The target is a GGDEF domain-containing protein from Campylobacterales, and the sequence used here may be just one domain of it: MATEFFPLESLHALIAHHIALIDRFDPYASQEFSLLFLKLDNFDNMELKKSIQIIFRDSDIIFNYGDNYIILLPKTDWNGAFELLSGLQEFLDQKLQDSIVTYPDDGESADELLANFKKVVKKSYGIDLKI

Its binding site is a mostly helical surface, where a hydrophobic patch is bordered by charged side chains. The starting design is a helical minibinder of 94 residues: MSEEDRRTLEEGRRLLRELAGGNERMLRGIEEFMEIMIRLARGELSIEETVQMVFAHFRSFKQANPDNPEAVSEVIRAMWLLFVEIAERRKARQ

This is the structural model for those sequences.
Amino acid sequence: MATEFFPLESLHALIAHHIALIDRFDPYASQEFSLLFLKLDNFDNMELKKSIQIIFRDSDIIFNYGDNYIILLPKTDWNGAFELLSGLQEFLDQKLQDSIVTYPDDGESADELLANFKKVVKKSYGIDLKI
Amino acid sequence: MSEEDRRTLEEGRRLLRELAGGNERMLRGIEEFMEIMIRLARGELSIEETVQMVFAHFRSFKQANPDNPEAVSEVIRAMWLLFVEIAERRKARQ
């Protein structure tokens, strides 16, 4: 339960800041991070919140989006984010869509990454994210 | 491993086996899961390592028991809740 939940209003700024840190301190190592949308149905919110806090690391950043979650996963490529989704799907007995974007392949700026994230979530769930 | 952890694991094992209803493949999968939980409670696994092992175990458990998906789902949920209880207690000790 070390992972804190952040206000959605900080999402853009935290992504932009993370990119700036990568550019300054790791310009040759090609560090990746992923953004993940979790739409979770038919689960008690308190059990789900505890489960989310156990599954995700202290360095992961979790944002509430209504009853759903947006998660920033430092040092995690698309396959790593997919493995987390696959594990969640197994225990939840719920089909989860692959709503994942990865820096830098899916965008090299916060604006570009978030624009592609909106497209992926719209395609996966029909949801128009207001981010 | 604390005495509280031992009681939690004993009770969790009993509940999980009851849900299996005598199904030999499910009982085997439950015992394999308990081995992971014991290692977690002893501090031999990190919580992050255990999440990965538990997810892999759920996939194997479903594959080994394809004919009873509702019972499998019920056992998997109970397994997860047991894991969360041990993991939360371990985090609280840090």

Nothing here has been assayed: all structures and effects on binding are computed predictions.

The binder meets the site with helices 3 and 4. On helix 3, Phe55 lies against target Ile55 and Gly87, Phe58 touches target Glu90 and Phe91, and Lys62 forms a salt bridge with that glutamate. On helix 4, Trp80 covers target Ser51, Ile55 and Phe91, while Glu88 pairs with target Lys50. Throughout, residues belong to the binder unless marked as the target's, and each trial starts from the best design so far.

Trial 1 makes Glu48Lys, Phe55Lys and Phe58Tyr, and scores far below the starting design. No reliable complex is predicted, so only the old contacts offer clues. Lys55 would put a charge where a ring lay against target Ile55, and Lys48 could repel target Arg57, which the glutamate touched. The mutations are dropped.

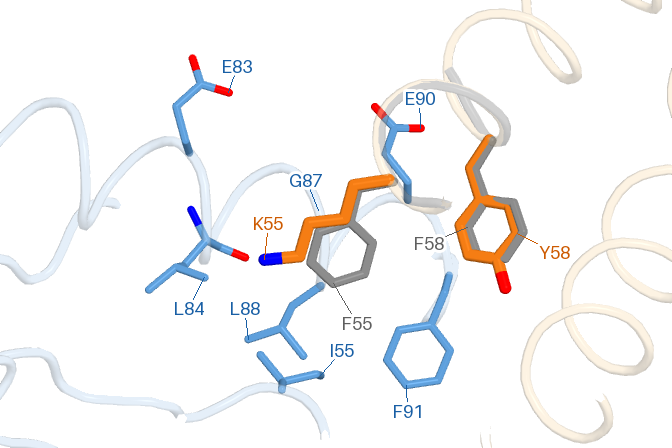
Phe55Lys and Phe58Tyr overlaid on the earlier pose, with old side chains gray, new ones orange, and target residues, including Ile55 and Phe91, blue. Dashes in these pictures mark polar contacts in a single prediction; some don't hold up in repeat predictions, and the text doesn't count them.

Trial 2 combines Lys62Arg, Trp80Ala and Arg90Gln, and scores far above the starting design. Arg62 keeps the lysine's salt bridge and backbone hydrogen bond to target Glu90, and its broad guanidinium group also pairs with target Asp93. Ala80 gives up the tryptophan's hydrogen bond to target Ser51 but still touches target Phe91, which Val54 and Phe83 now reach too. Removing bulk may let the helices settle closer, though neither change is tested alone. Position 90 makes no lasting contact in either form. All three mutations are carried forward.

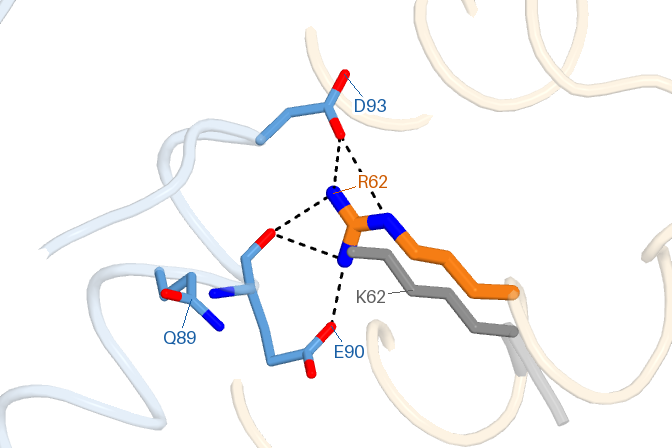
Lys62Arg beside target Glu90 and Asp93.

With Phe58Leu and Glu88Leu, trial 3 scores above the best design so far. Leu58 retains the ring's contacts with target Glu90 and Phe91. Position 88 moves from target Lys50 to target Ile54, a natural hydrophobic partner for leucine. Elsewhere, Ile47 reaches the same isoleucine as Phe83 leaves it, Ala80 meets target Leu48, and Arg77 gains a salt bridge to target Asp44. The benefit may come from this wider adjustment, and both mutations are kept.

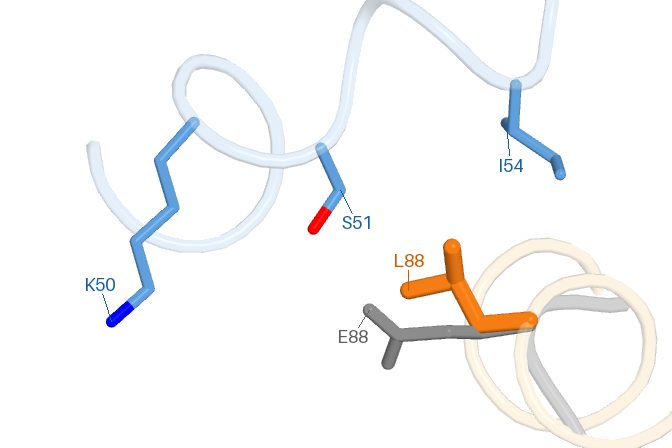
Glu88Leu with target Lys50, Ser51 and Ile54.

Trial 4 introduces Ile38Val, Leu58Phe and Arg62Lys, and scores below the best design so far. Lys62 still pairs with target Glu90 but loses the backbone hydrogen bond and the bridge to target Asp93. Phe58 touches only target Phe91. Since position 38 has no lasting target contact, the two reversions are the likelier cause. The trial 3 design stays in place.

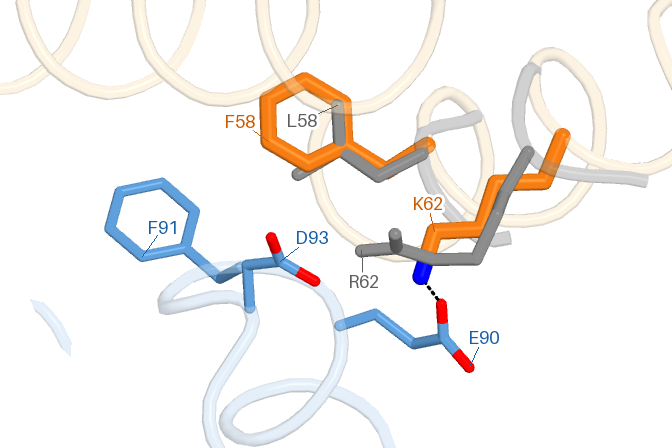
Arg62Lys and Leu58Phe near target Glu90, Phe91 and Asp93.

In trial 5, Arg77Trp, Ala80Ile and Lys91Gln together score far below the best design so far. The binder's placement becomes uncertain. Neutral side chains cannot maintain the salt bridges from Arg77 to target Asp44 or from Lys91 to target Asp58, and a branched isoleucine may crowd the space alanine occupied beside target Leu48 and Phe91.

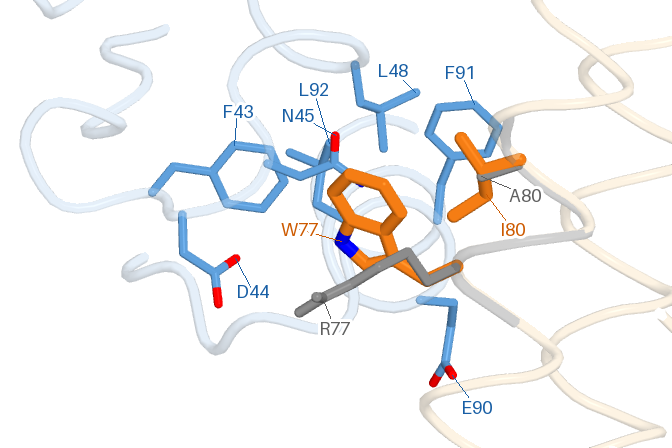
Arg77Trp and Ala80Ile overlaid on the earlier pose, near target Asp44, Leu48 and Phe91.

Trial 6 tries Leu58Phe, Arg59Glu and Arg62Lys, which score far below the best design so far. No dependable pose emerges. Two of these mutations appeared in trial 4 with a smaller loss, casting suspicion on Arg59Glu. Arg59 rested against target Glu90, and a glutamate there would bring like charges together.

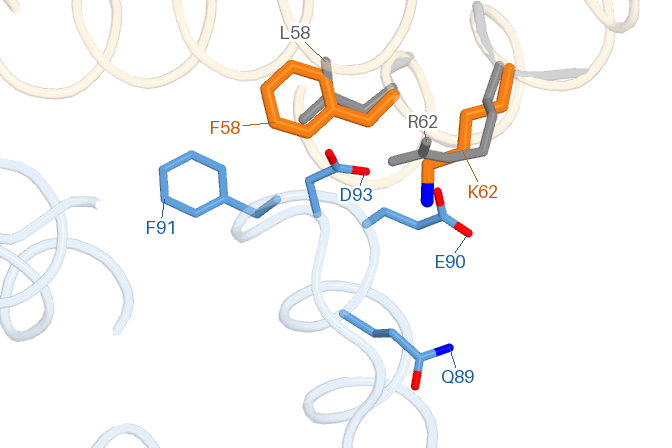
Arg62Lys and Leu58Phe overlaid on the earlier pose, near target Glu90, Phe91 and Asp93.

Ile76Ala and Lys91Ala make up trial 7, which scores below the best design so far. Ile76 only grazed the target, and alanine makes no lasting contact. Lys91 had more to lose, lying along target Ile54 and pairing with target Asp58, whereas Ala91 touches only target Met1. That loss may matter, as may the disappearance of Ser73's hydrogen bond to target Asp93 and Arg77's salt bridge.

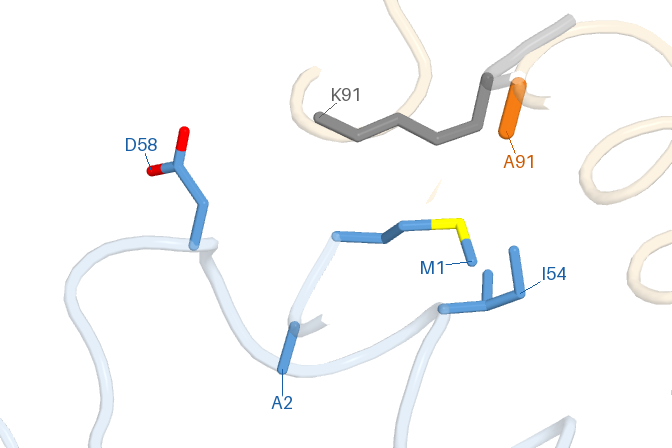
Lys91Ala with target Met1, Ile54 and Asp58.

Trial 8 makes Arg59Lys, Leu81Ile and Phe83Trp, and scores far below the best design so far. Lys59 stays against target Glu90, Ile81 keeps target Leu48 but loses target Glu47, and Trp83 adds target Ile54 to its contact with target Phe91. Meanwhile Ile47, Val54 and Phe55 lose hydrophobic contacts. The larger ring may be nudging helix 3 away, a reminder that a local gain can cost packing elsewhere.

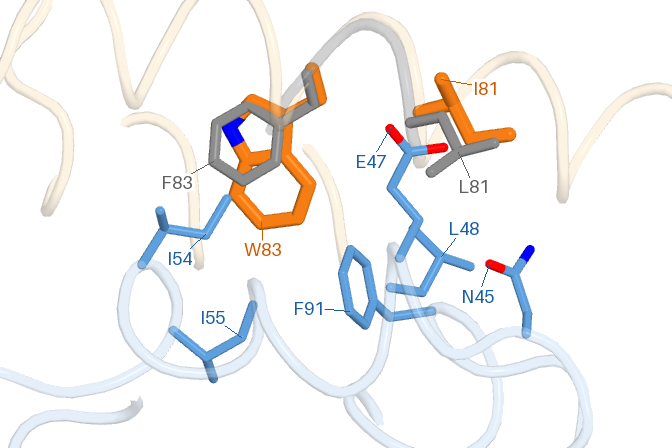
Phe83Trp and Leu81Ile among target Glu47, Leu48, Ile54 and Phe91.

Trial 9, carrying Ile47Met, Leu58Tyr and Arg59His, scores far below the best design so far. Without a trustworthy pose, the cause is unclear. Tyrosine adds bulk and a hydroxyl where leucine met target Glu90 and Phe91, while the shorter, mostly neutral histidine may suit that glutamate less than arginine does.

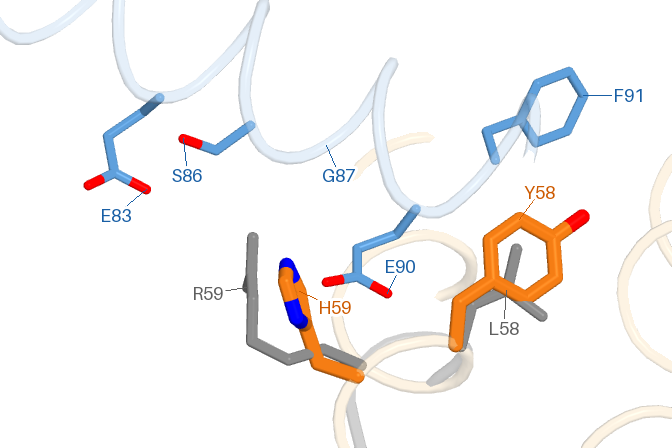
Arg59His and Leu58Tyr overlaid on the earlier pose, near target Glu90 and Phe91.

Trial 10 pairs Arg59Lys with Lys91Gln and scores below the best design so far. Lys59 gains a salt bridge to target Glu83 and a hydrogen bond to target Ser86. Gln91, however, leaves target Ile54 and Asp58 for target Met1, as alanine did in trial 7, and Arg77's bridge also goes. The new polar contacts apparently do not repay the losses.

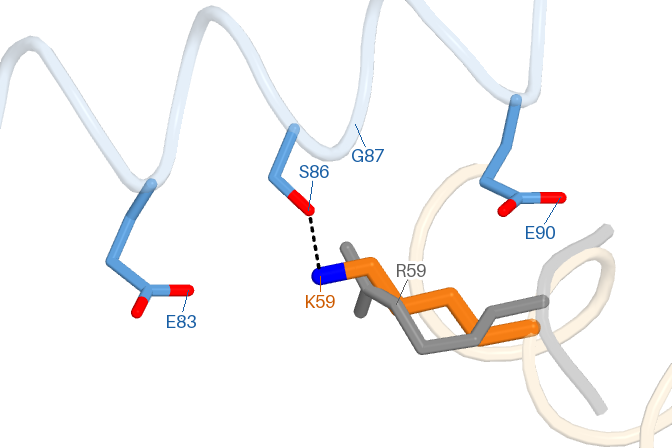
Arg59Lys with target Glu83, Ser86 and Glu90.

In trial 11, Glu48Asp and Pro66Ala score below the best design so far. Aspartate keeps the charge but is shorter, and scarcely reaches target Arg57. Position 66 lies in a loop without lasting target contact, though removing proline could loosen that loop. Either mutation might contribute.

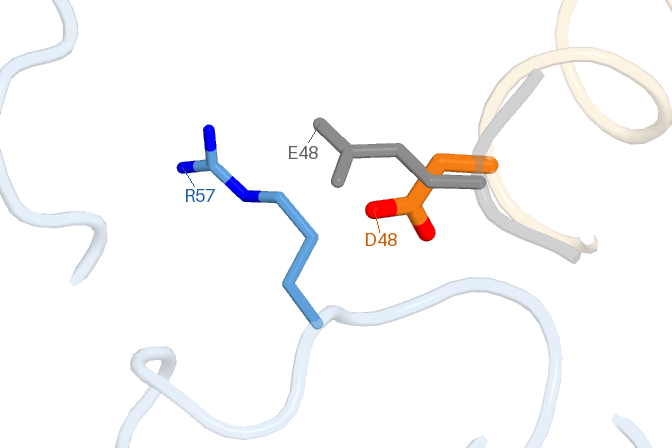
Glu48Asp beside target Arg57.

Trial 12 introduces Arg77Tyr and Ala80Ser, scoring far below the best design so far. The binder cannot be placed reliably. Tyrosine lacks the charge that paired with target Asp44, and serine, although small, brings a hydroxyl beside the hydrophobic target Leu48 and Phe91, where it may go unsatisfied.

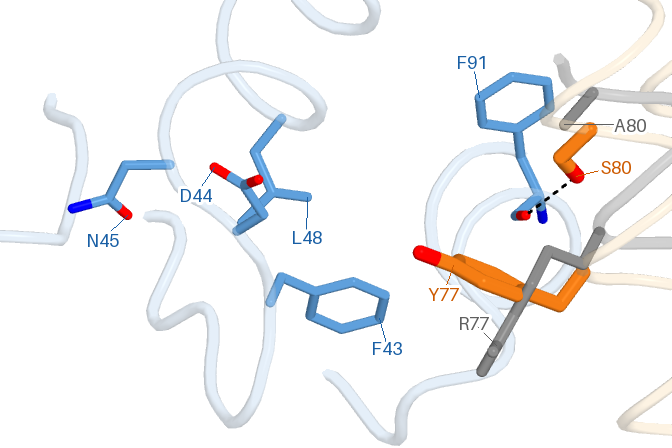
Ala80Ser and Arg77Tyr near target Asp44, Leu48 and Phe91.

With Arg62Val and Ala80Glu, trial 13 scores far below the best design so far. The predicted arrangement is again uncertain. Valine cannot reproduce arginine's bridges to target Glu90 and Asp93, and burying a glutamate against target Leu48 and Phe91 would probably be costly.

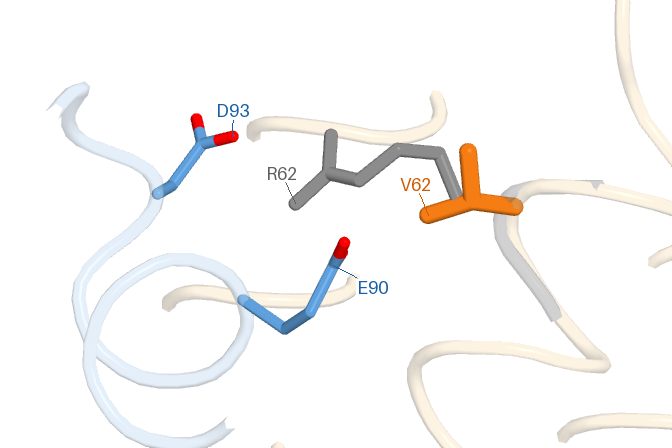
Arg62Val overlaid on the earlier pose, beside target Glu90 and Asp93.

Trial 14 combines Arg59Asn, Arg77Glu and Leu81Ala, and scores far below the best design so far. The binder adopts a different pose: Asn59 hydrogen-bonds to the backbone of target Asp58 and Asp60, and Glu77 to target Ser10. Losing the arginines near target Glu90 and Asp44, along with leucine's packing against target Glu47 and Leu48, plausibly makes the original site less attractive.

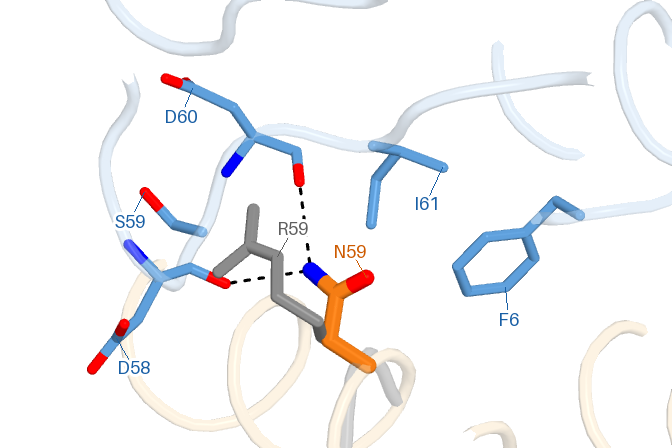
Arg59Asn near target Phe6, Asp58 and Asp60, with the old binder overlaid on the new pose.

Arg62Ala, Ile76Glu and Arg77Asp, tried in trial 15, score far below the best design so far. No convincing complex forms in the prediction. The mutations remove arginines that paired with target Asp44, Glu90 and Asp93 and put acids near those same residues, so repulsion is a reasonable inference.

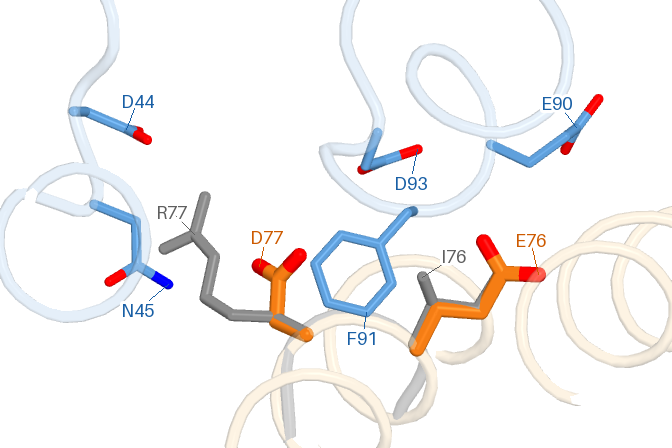
Arg77Asp and Ile76Glu overlaid on the earlier pose, near target Asp44, Glu90 and Asp93.

Trial 16 makes Val51Tyr, Ile76His and Leu81Met, and scores far below the best design so far. Each new side chain finds partners: Tyr51 adds target Phe91, His76 hydrogen-bonds to the backbone of target Glu90 and Phe91, and Met81 trades target Leu48 for target Phe43. But Val54 loses target Phe91 and Phe55 loses target Ile55, suggesting that the newcomers disturb the central packing.

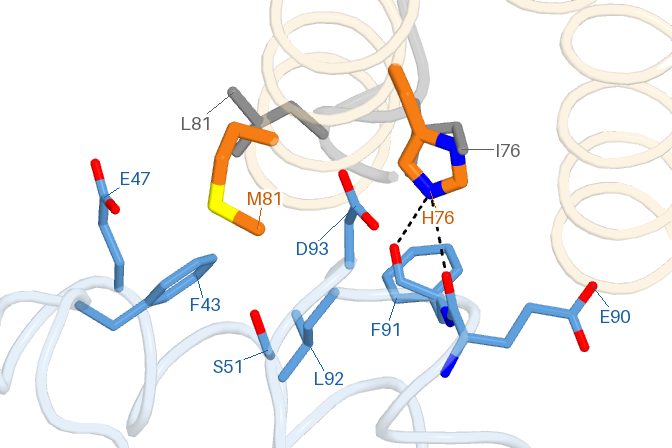
Leu81Met and Ile76His among target Phe43, Glu47, Glu90, Phe91 and Asp93.

In trial 17, Val51Leu and Ala80Gln score far below the best design so far. Leu51 keeps valine's contact with target Ile55, but Phe55 loses its own. Gln80 leaves target Leu48 and hydrogen-bonds to target Ser51, as the original tryptophan did. That bond seems not to compensate for the extra bulk at these positions.

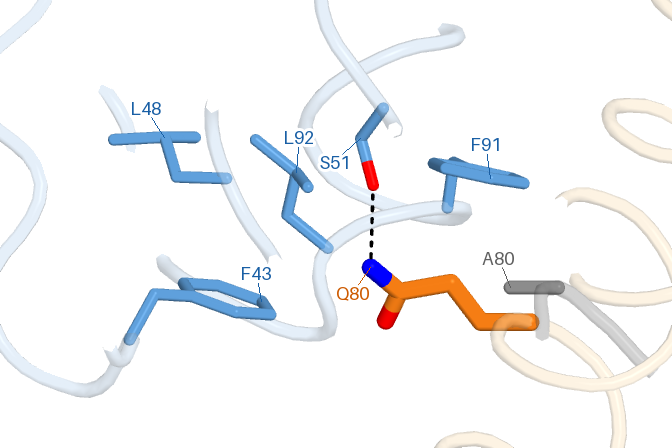
Ala80Gln with target Leu48, Ser51 and Phe91.

Trial 18 tries Arg62Tyr, Leu81Lys and Lys91Trp, which score far below the best design so far. The pose is too uncertain to read. The aromatic replacements cannot form the old salt bridges to target Glu90, Asp93 and Asp58, and Lys81 may put a charge against target Leu48.

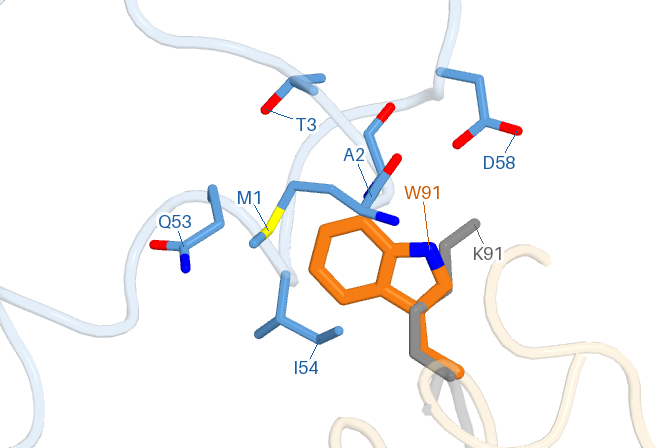
Lys91Trp overlaid on the earlier pose, near target Ile54 and Asp58.

Trial 19 pairs Phe55Asn with Arg59Glu and scores far below the best design so far. There is no reliable pose to inspect, but Phe55 spanned target Ile55, Leu84, Gly87, Leu88 and Phe91, a nonpolar surface that asparagine is unlikely to cover. As in trial 6, Glu59 may also repel target Glu90.

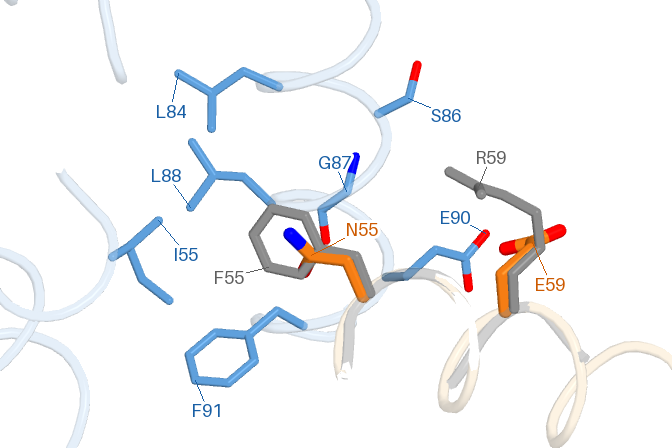
Phe55Asn and Arg59Glu overlaid on the earlier pose, near target Ile55, Gly87, Glu90 and Phe91.

The best design overall is that of trial 3, carrying Phe58Leu, Lys62Arg, Trp80Ala, Glu88Leu and Arg90Gln. It scores far above the start, and its interface is predicted with confidence. Its sequence is: MSEEDRRTLEEGRRLLRELAGGNERMLRGIEEFMEIMIRLARGELSIEETVQMVFAHLRSFRQANPDNPEAVSEVIRAMALLFVEIALRQKARQ

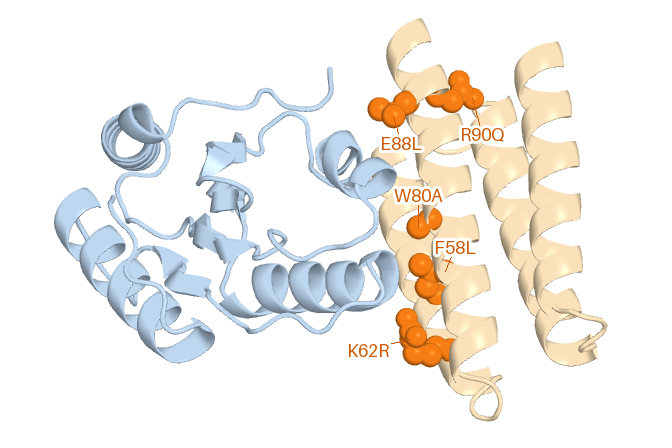
The final complex, with the target pale blue, the binder pale orange, and side chains that differ from the start as orange spheres.

Against this target, the predictions favor a closely fitted hydrophobic center. Phe55 lies over target Gly87 and its nonpolar neighbors, while Val51, Val54, Leu58, Ala80, Leu81, Phe83 and Val84 together cover target Leu48, Ile55 and Phe91. Ile47, Ala87 and Leu88 gather around target Ile54. Position 80 appears to need a small, nonpolar side chain, although every such preference is inferred from mutations made in groups.

Around that center, the predictions favor long, positive side chains facing the target's acids: Arg62 at target Glu90 and Asp93, Arg59 beside target Glu90, Arg77 at target Asp44, and Lys91 at target Asp58. Glu48 supplies the opposite charge near target Arg57. They disfavor removing or reversing these charges, putting polar groups at positions 55 and 80, and enlarging positions 51, 80 or 83, even when the larger side chain makes new contacts of its own.